# Mutations at a nanobody interface with a Fusobacteriaceae nucleotidyl transferase domain protein

A tyrosine projecting from a helix marked the binding site on the target, a polymerase nucleotidyl transferase domain-containing protein from Fusobacteriaceae. The site also took in a short strand and several acidic residues. The binder was a 116-residue nanobody (VHH). All structures and outcomes described here were computed, and none was checked by experiment.

Target sequence: MNKNEILKKLKENKNIFEEYGVEKIGLFGSYAFGKETSESDIDILIKLKKDKMYKNYCKTKYFLEDLFHKDIDLITINQFEQEYKTKVARDNRDKIRKEILESVIYV

Starting nanobody: QLQLVESGGGLVQAGGSLRLSCTASGSVSDMGWFRQGPGKEREFVAVIIVRNGQIYYVDSVKGRFTISRDNAKNTLYLQMNSLKSEDTAVYYCAAPRGRRSREIYWGKGTRVTVSS

Here is the predicted structure of the unmutated complex.
């Protein structure tokens, strides 16, 4: 399964993601760059509505796992908006955010 | 079989603090806390996603409770500050039974009683 197949399936199921409170969904990481291996997780970025966020995170993750039959690394963009108390934590958050934004492909 | 062992519950006055611990016998993808108050259904409290470190709280505890994990000890913590009588509950540690399992392992629970 490659980038284009993943993006097609995400697009085809936008109504289900919307039902789960997903406002934006995109592919990032190795699949987005075309550098995946057979052991690579599929990296998905979403923005969730605030209401029932953890429940909706779980529903979305389970649906994606069923859809792709692979482990899903599901990240919410909302986590990049948290305040962090140490420089190390802020630097790590900024590095991860930069890596995702450089590769993300929204559908 | 995954085993979850909670500790740290007890009796505390309103405004006080407690720290709960939960030790897991094996690797888990996420770990969290749920609670069941008298006459209520079990409700979500907090979770940390092990793979990427994402943290979620129920709104009623935001700013008062802090979840954290010591990966070396396979131990989940819940620091509970500014406790209120409505926080009185049995607190359960929870984790999925396997990497993609929807079944949940539950601990035995630890009792927290907040007196006014």
């Amino acid at each position: 399964m490659n980038k284009n197949e993943i993006l097609k399936k995400l697009k085809e199921n936008k109504n289900i993601f919307e039902e789960y409170g997903v406002e934006k969904i995109g592919l990032f990481g190795s699949y987005a760059f075309g550098k995946e291996t057979s052991e690579s997780d599929i990296d998905i970025l979403i923005k969730l509505k605030k209401d029932k966020m953890y429940k909706n995170y779980c529903k979305t993750k389970y649906f994606l796992e069923d859809l792709f039959h692979k482990d899903i690394d599901l990240i919410t963009i909302n986590q990049f908006e948290q305040e962090y108390k140490t420089k190390v934590a802020r630097d790590n958050r900024d590095k991860i955010r930069k890596e995702i934004l450089e590769s993300v492909i929204y559908v | 079989q995954l085993q979850l062992v909670e500790s740290g519950g007890g009796l505390v006055q309103a405004g006080g603090s407690l720290r709960l611990s939960c030790t897991a016998s094996g690797s888990v993808s996420d770990m969290g806390w749920f609670r069941q108050g008298p006459g209520k259904e079990r409700e979500f409290v907090a979770v940390i996603i092990v793979r990427n470190g994402q943290i979620y709280y129920v709104d009623s505890v935001k700013g008062r409770f802090t979840i954290s994990r010591d990966n070396a000890k396979n131990t989940l913590y819940l620091q509970m500050n500014s406790l209120k009588s409505e926080d009185t509950a049995v607190y359960y540690c929870a984790a999925p039974r396997g990497r993609r399992s929807r079944e949940i392992y539950w601990g035995k629970g630890t009792r927290v009683t907040v007196s006014s």

Residues were numbered sequentially along each chain, without an antibody numbering scheme. At the start, binder Phe44, Val47 and Tyr56 lay against target Tyr54, and binder Asp30 hydrogen-bonded to it. Binder Asn52 and Gln54 engaged the target strand from Asp73 to Thr76, while binder Arg51, Arg99, Arg100 and Arg102 faced the acidic residues. In each trial, a script applied mutations to the best design so far, and the variant was compared with that design.

## Target Tyr54 and the acidic patch

Trial 1 combined R97E and I104Y, and predicted binding was stronger. Binder Ile104 had made no lasting contact, whereas the new tyrosine hydrogen-bonded to target Tyr54. Binder position 97 had no steady partner as either arginine or glutamate. The added reach and hydroxyl of tyrosine offered the simplest explanation, although the charge reversal could have contributed indirectly. Both mutations were carried forward.

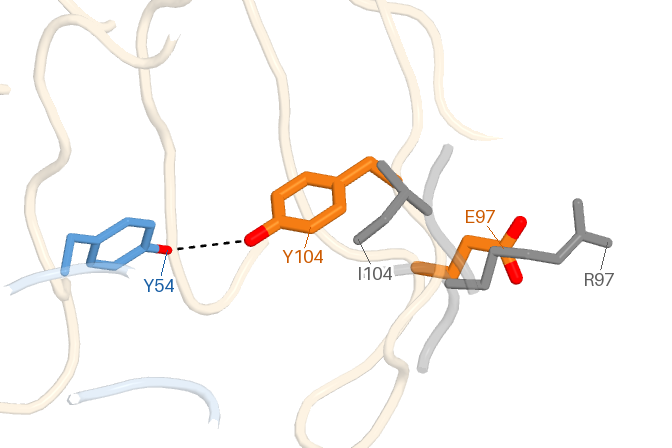
Binder mutations I104Y and R97E with target Tyr54, showing old side chains in gray, new ones in orange and the target residue in blue. Here and below, any dashes link polar atoms that lie close in one sampled model; the text counts only contacts that most of the models share.

With G53A, I55A and R99Y in trial 2, the nanobody was far less likely to bind, by the model. Binder Arg99 had formed salt bridges with target Asp41 and Asp71, the backbone of binder Ile55 had hydrogen-bonded to target Gln79, and binder Gly53 had lacked a regular partner. The variant could not be placed reliably, so its contacts were unknown. A neutral tyrosine cannot replace a salt bridge, which made R99Y a plausible but unisolated cause.

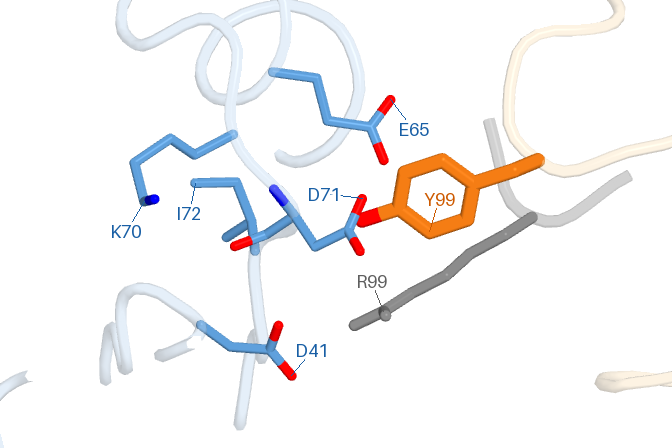
R99Y laid onto the earlier design's pose, with target Asp41, Glu65, Lys70, Asp71 and Ile72.

Trial 3 introduced V47T, I55R and R100K, which left predicted binding much weaker. Again no dependable pose emerged. Threonine put a hydroxyl where binder Val47 had rested on target Tyr54, and arginine added a charge where the binder backbone had met target Gln79. Lysine kept the charge of binder Arg100 but lacked the broad guanidinium group that had paired with target Asp71. Any of these changes could have mattered.

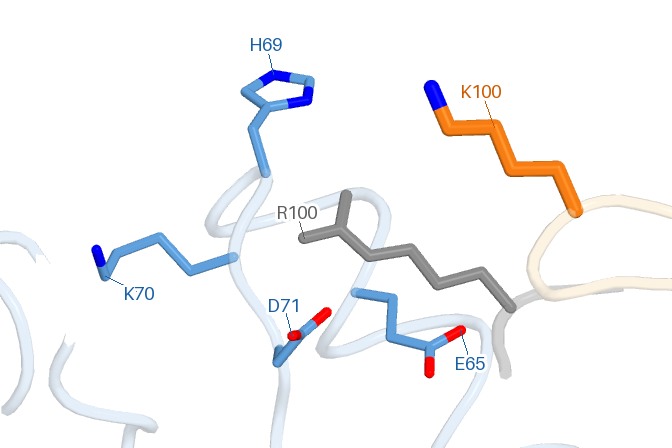
R100K superposed on the earlier design's pose, beside target Glu65, His69, Lys70 and Asp71.

R100H and R102M, in trial 4, made binding far less likely in the model. Binder His100 touched target Tyr62 and hydrogen-bonded to target Glu65, but lost the salt bridge to Asp71. Binder Met102 still lay against target Tyr62, without the arginine's hydrogen bond to that residue's backbone or its salt bridges to target Glu65 and Asp66. Binder Arg99 also lost its bridge to target Asp41. New hydrogen bonds from binder Asn52 and Gln54 did not compensate, suggesting that this acidic surface favored positive charge.

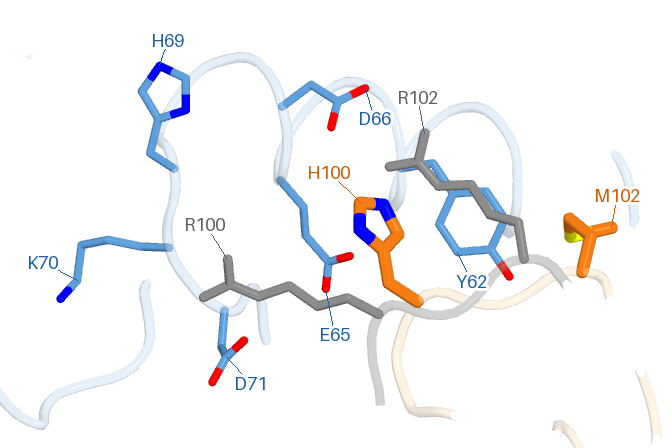
R100H and R102M among target Tyr62, Glu65, Asp66, His69, Lys70 and Asp71.

Trial 5 brought together R51H, R100W and Y104M, and predicted binding weakened sharply. The mutations removed the binder arginines that had paired with target Asp41 and Asp71 from positions 51 and 100, along with the tyrosine that had bonded to target Tyr54. The model found no convincing placement for the variant, and the loss could not be divided among the mutations.

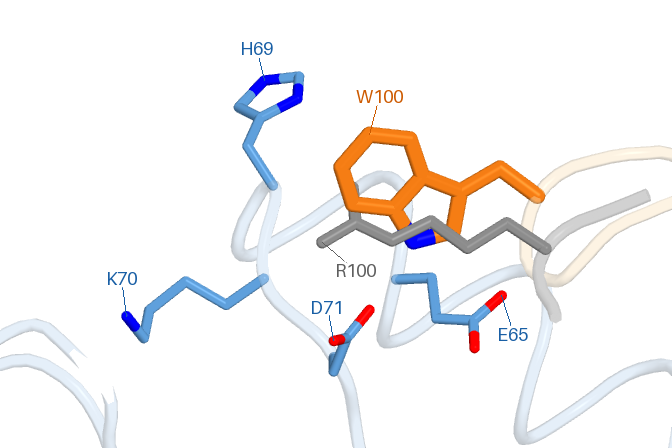
R100W with target Glu65, His69, Lys70 and Asp71.

The N52Y, I55S and R99H variant of trial 6 was much less likely to bind, by the model. Binder Tyr52 gave up the asparagine's hydrogen bond to target Asp73, stayed against target Ile75 and reached target Ile96 and Ile100. Binder Ser55 bonded to target Gln82 instead of Gln79. Binder His99 hydrogen-bonded to target Asp71 but lost the arginine's salt bridges, while binder Arg51 gained one with target Asp43. The new contacts were apparently worth less than those they displaced.

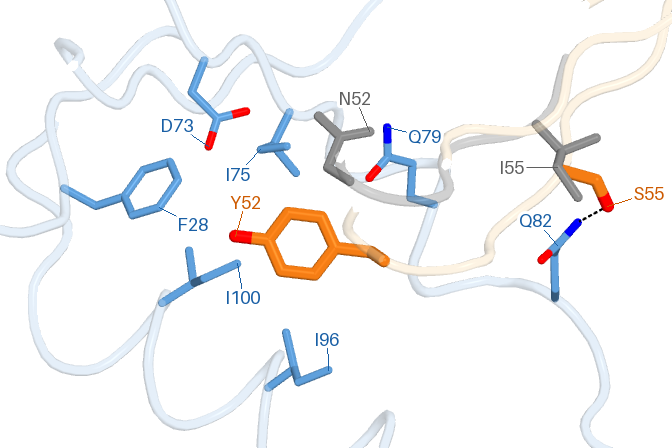
N52Y and I55S with target residues including Asp73, Ile75, Gln79, Gln82, Ile96 and Ile100.

Trial 7 tested Y104L alone and gave far weaker predicted binding. Binder Leu104 could not hydrogen-bond to target Tyr54 and found no other stable contact. The backbone bond from binder Ile55 to target Gln79 disappeared as well. Because binder Glu97 was unchanged, this trial showed that the tyrosine mattered in its own right, probably through its hydroxyl.

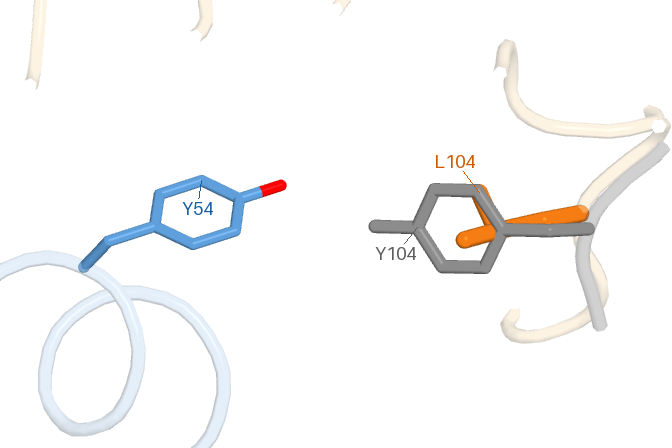
Y104L beside target Tyr54.

In trial 8, R100Y weakened predicted binding. Binder Tyr100 lay against target Glu65, Lys70 and Asp71, just as the arginine had, but formed no salt bridge with Asp71. Since the packing partners were the same, the missing charge was the likely cause. The trial 1 variant remained the best design so far.

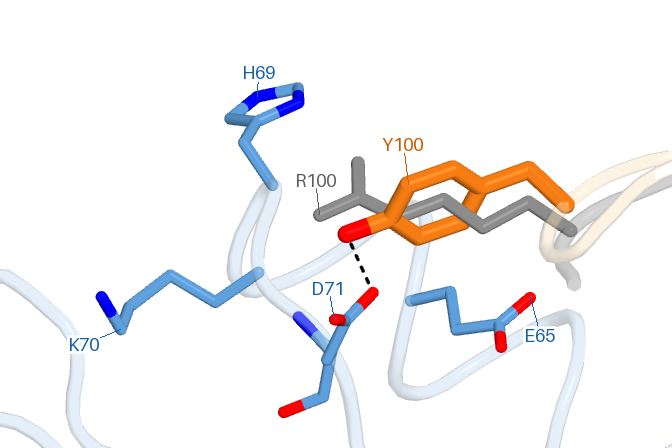
R100Y alongside target Glu65, His69, Lys70 and Asp71.

## The target strand around Thr76

Q54N, Y56R and R102E were combined in trial 9, and the model made binding far less likely. Binder Gln54 had hydrogen-bonded to the backbone of target Leu74 and Thr76. Binder Tyr56 had covered target Met53, Tyr54 and Tyr57 while bonding to Thr76, and binder Arg102 had paired with target Glu65 and Asp66. No reliable pose was obtained. A shorter amide, the loss of an aromatic ring and a carboxylate facing acidic residues were all possible reasons.

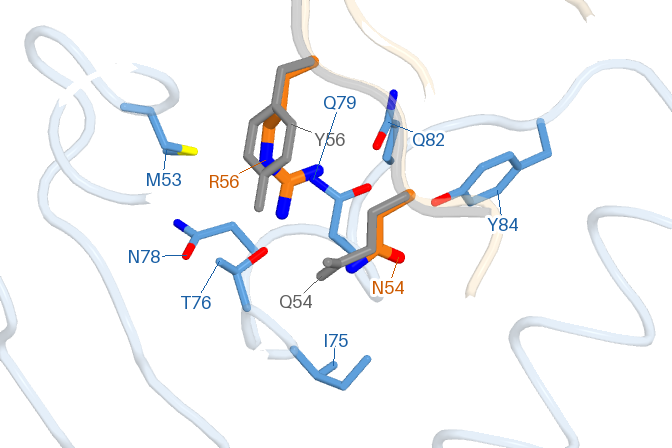
Y56R and Q54N laid onto the earlier design's pose, with target residues including Met53, Ile75, Thr76 and Gln79.

Trial 10 made only Q54D, after which predicted binding was much weaker. Besides bonding to the strand's backbone, binder Gln54 had bonded to the side chain of target Thr76 and rested against target Ile75 and Gln79. With aspartate, the model no longer settled on a pose. Aspartate is shorter, charged and lacks the amide's hydrogen-bond donor, so the strand probably required the glutamine's reach, its bonding pattern or both.

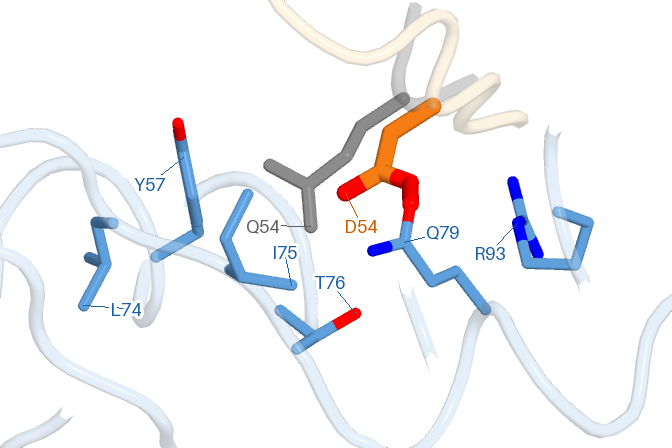
Q54D with target Tyr57, Leu74, Ile75, Thr76, Gln79 and Arg93.

## The surroundings of target Tyr54

Trial 11 made only D30E, after which predicted binding was much stronger. Binder Asp30 had bonded to target Tyr54 in the starting model but had no persistent contact in the best design so far. Glu30 restored the hydrogen bond. The charge was unchanged, so the extra methylene presumably let the carboxylate reach the tyrosine more easily. This mutation was carried forward.

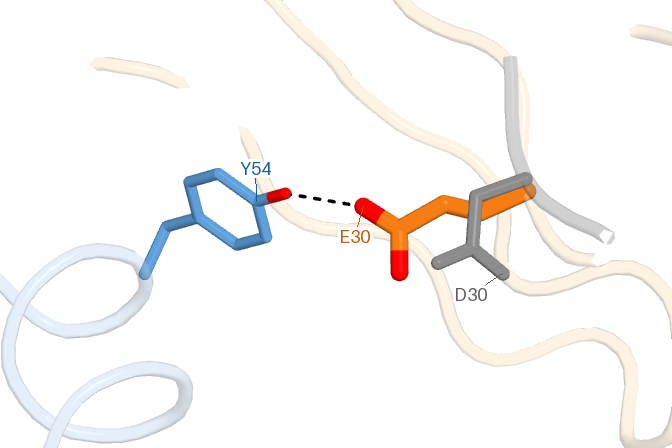
D30E beside target Tyr54.

E30D and E103I, in trial 12, left the nanobody far less likely to bind, by the model. Shortening binder residue 30 removed its bond to target Tyr54, and binder position 103 had no steady contact before or after. Binder Asn52 gained a bond to the backbone of target Leu74, while binder Arg99 lost its bridge to target Asp41. The result agreed with trial 11, although a cost from E103I could not be excluded.

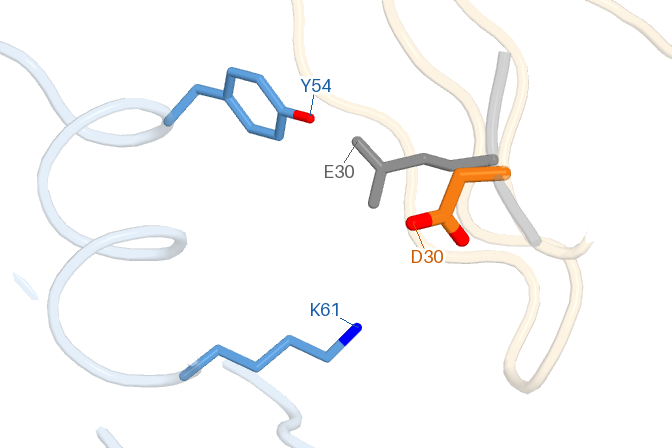
E30D with target Tyr54 and Lys61.

Trial 13 introduced V47F, and predicted binding became far weaker. Binder Phe47 touched target Tyr57 as well as Tyr54, the valine's partner. However, binder Glu30 exchanged its hydrogen bond to target Tyr54 for a salt bridge with target Lys61, and binder Arg100 lost its packing against target Lys70. The larger ring may have crowded the arrangement around target Tyr54, at a cost that the added contacts did not repay.

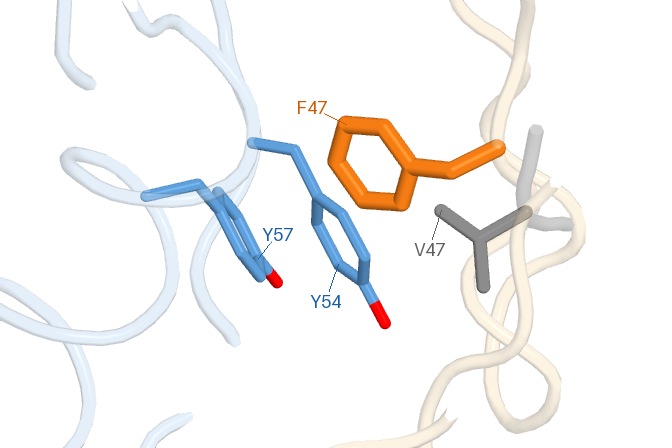
V47F with target Tyr54 and Tyr57.

## The rim near target Tyr62 and Gln82

With S101T in trial 14, the model found binding less likely. Serine and threonine at this binder position both only grazed target Tyr62, so their own contacts did not explain the result. Neighboring binder Arg102 lost its hydrogen bond to the Tyr62 backbone, hinting that the branched side chain had shifted the loop.

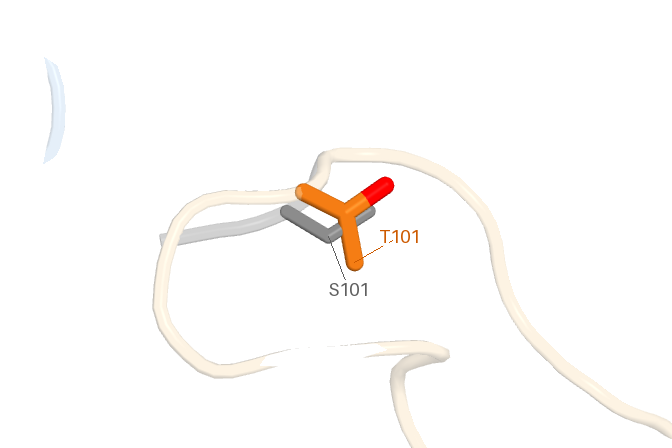
S101T in the binder, with no target residue near enough to be drawn.

Trial 15 paired V50I with Y104A and gave weaker predicted binding. Binder position 50 made no lasting contact in either form, whereas binder Ala104 lost the hydrogen bond to target Tyr54. That loss echoed trial 7 and was the more evident explanation, though V50I was not tested separately.

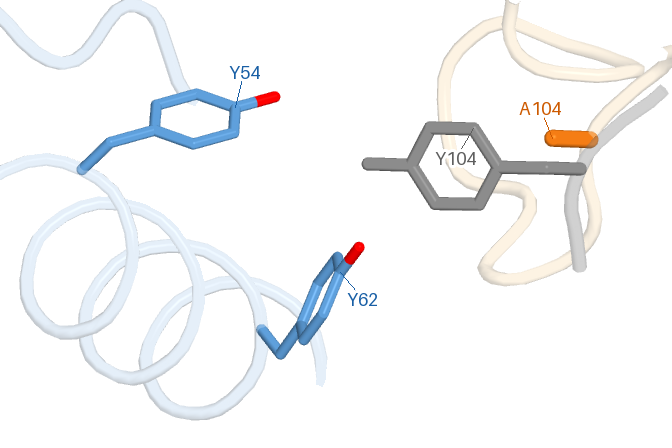
Y104A with target Tyr54 and Tyr62.

I55L, P96R and E97P, in trial 16, made the nanobody more likely to bind, by the model. Binder Leu55 kept the backbone bond to target Gln79 and added packing against target Gln82. Where binder Pro96 had lacked a steady partner, Arg96 hydrogen-bonded to target Tyr54 and Tyr62, a task suited to its length and hydrogen-bond donors. Binder Pro97, like the glutamate before it, made no regular contact but may have shaped the loop, in which binder Arg100 gained a bond to the backbone of target Lys70. The contributions were not separated, and all three mutations were carried forward.

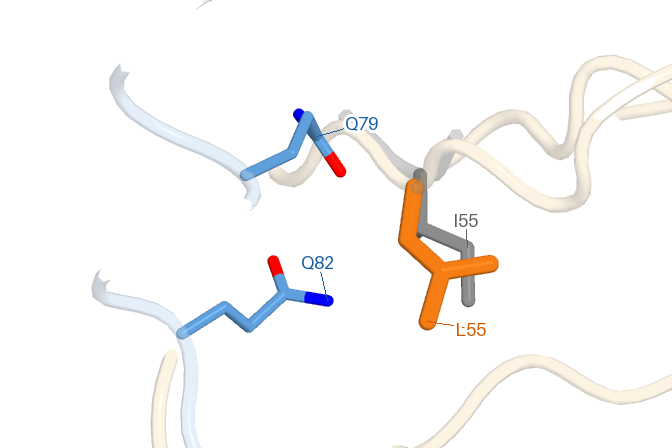
I55L with target Gln79 and Gln82.

Trial 17 applied V28T, R96P and Y104L, and predicted binding was weaker. Binder position 28 had no stable contact with either side chain. Binder Pro96 lost the bonds to target Tyr54 and Tyr62, and binder Leu104 lost the bond to target Tyr54. Backbone-mediated bonds from binder Arg99 to target Lys61 and from binder Arg100 to target Lys70 also vanished. A depleted hydrogen-bond network was the probable cause, but since Y104L had been harmful alone, the trial did not establish the separate value of Arg96.

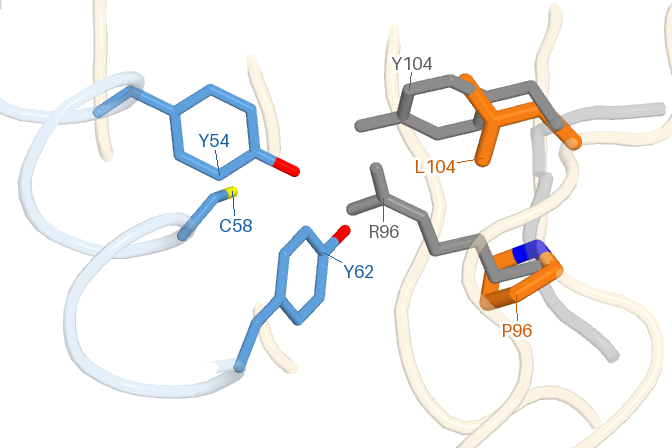
R96P and Y104L with target Tyr54, Cys58 and Tyr62.

## The whole interface

The best design overall came from trial 16 and differed from the start by D30E, I55L, P96R, R97P and I104Y. Its predicted binding was far stronger than that of the starting nanobody, and its interface was modelled with confidence.

Final nanobody: QLQLVESGGGLVQAGGSLRLSCTASGSVSEMGWFRQGPGKEREFVAVIIVRNGQLYYVDSVKGRFTISRDNAKNTLYLQMNSLKSEDTAVYYCAARPGRRSREYYWGKGTRVTVSS

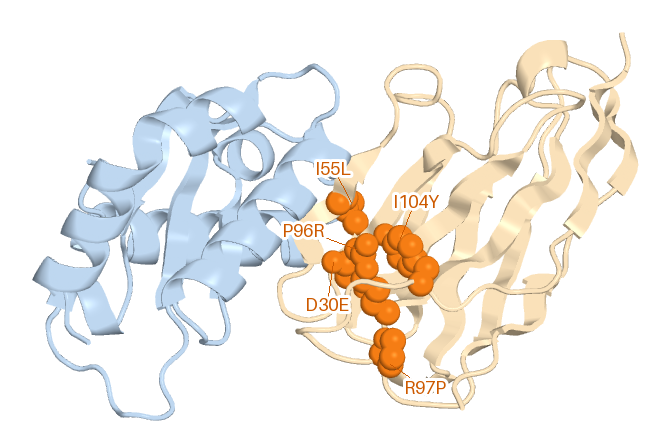
The final complex, with the target in pale blue, the binder in pale orange and side chains that differ from the start as orange spheres.

The predictions favored a binder that surrounded target Tyr54 with both packing and hydrogen bonds. Binder Phe44, Val47 and Tyr56 supplied the packing, with binder Ile49 against nearby target Tyr57. The bonds came from long polar side chains at binder Glu30, Tyr104 and Arg96, of which the first two were supported by single mutations. Along the target strand, the model favored glutamine at binder position 54, accompanied by Asn52 and Leu55. Opposite target Asp41, Glu65, Asp66 and Asp71, it favored arginines at binder positions 51, 99, 100 and 102, although only position 100 was tested alone.

The predictions argued against shortening binder residue 30, placing an aliphatic side chain at 104 or an aspartate at 54, and removing positive charge opposite the acidic patch. They also disfavored a bulky ring at binder position 47 and threonine at 101. Added contacts accompanied stronger predicted binding when they left the existing hydrogen bonds to the strand and the salt bridges to the acidic patch in place.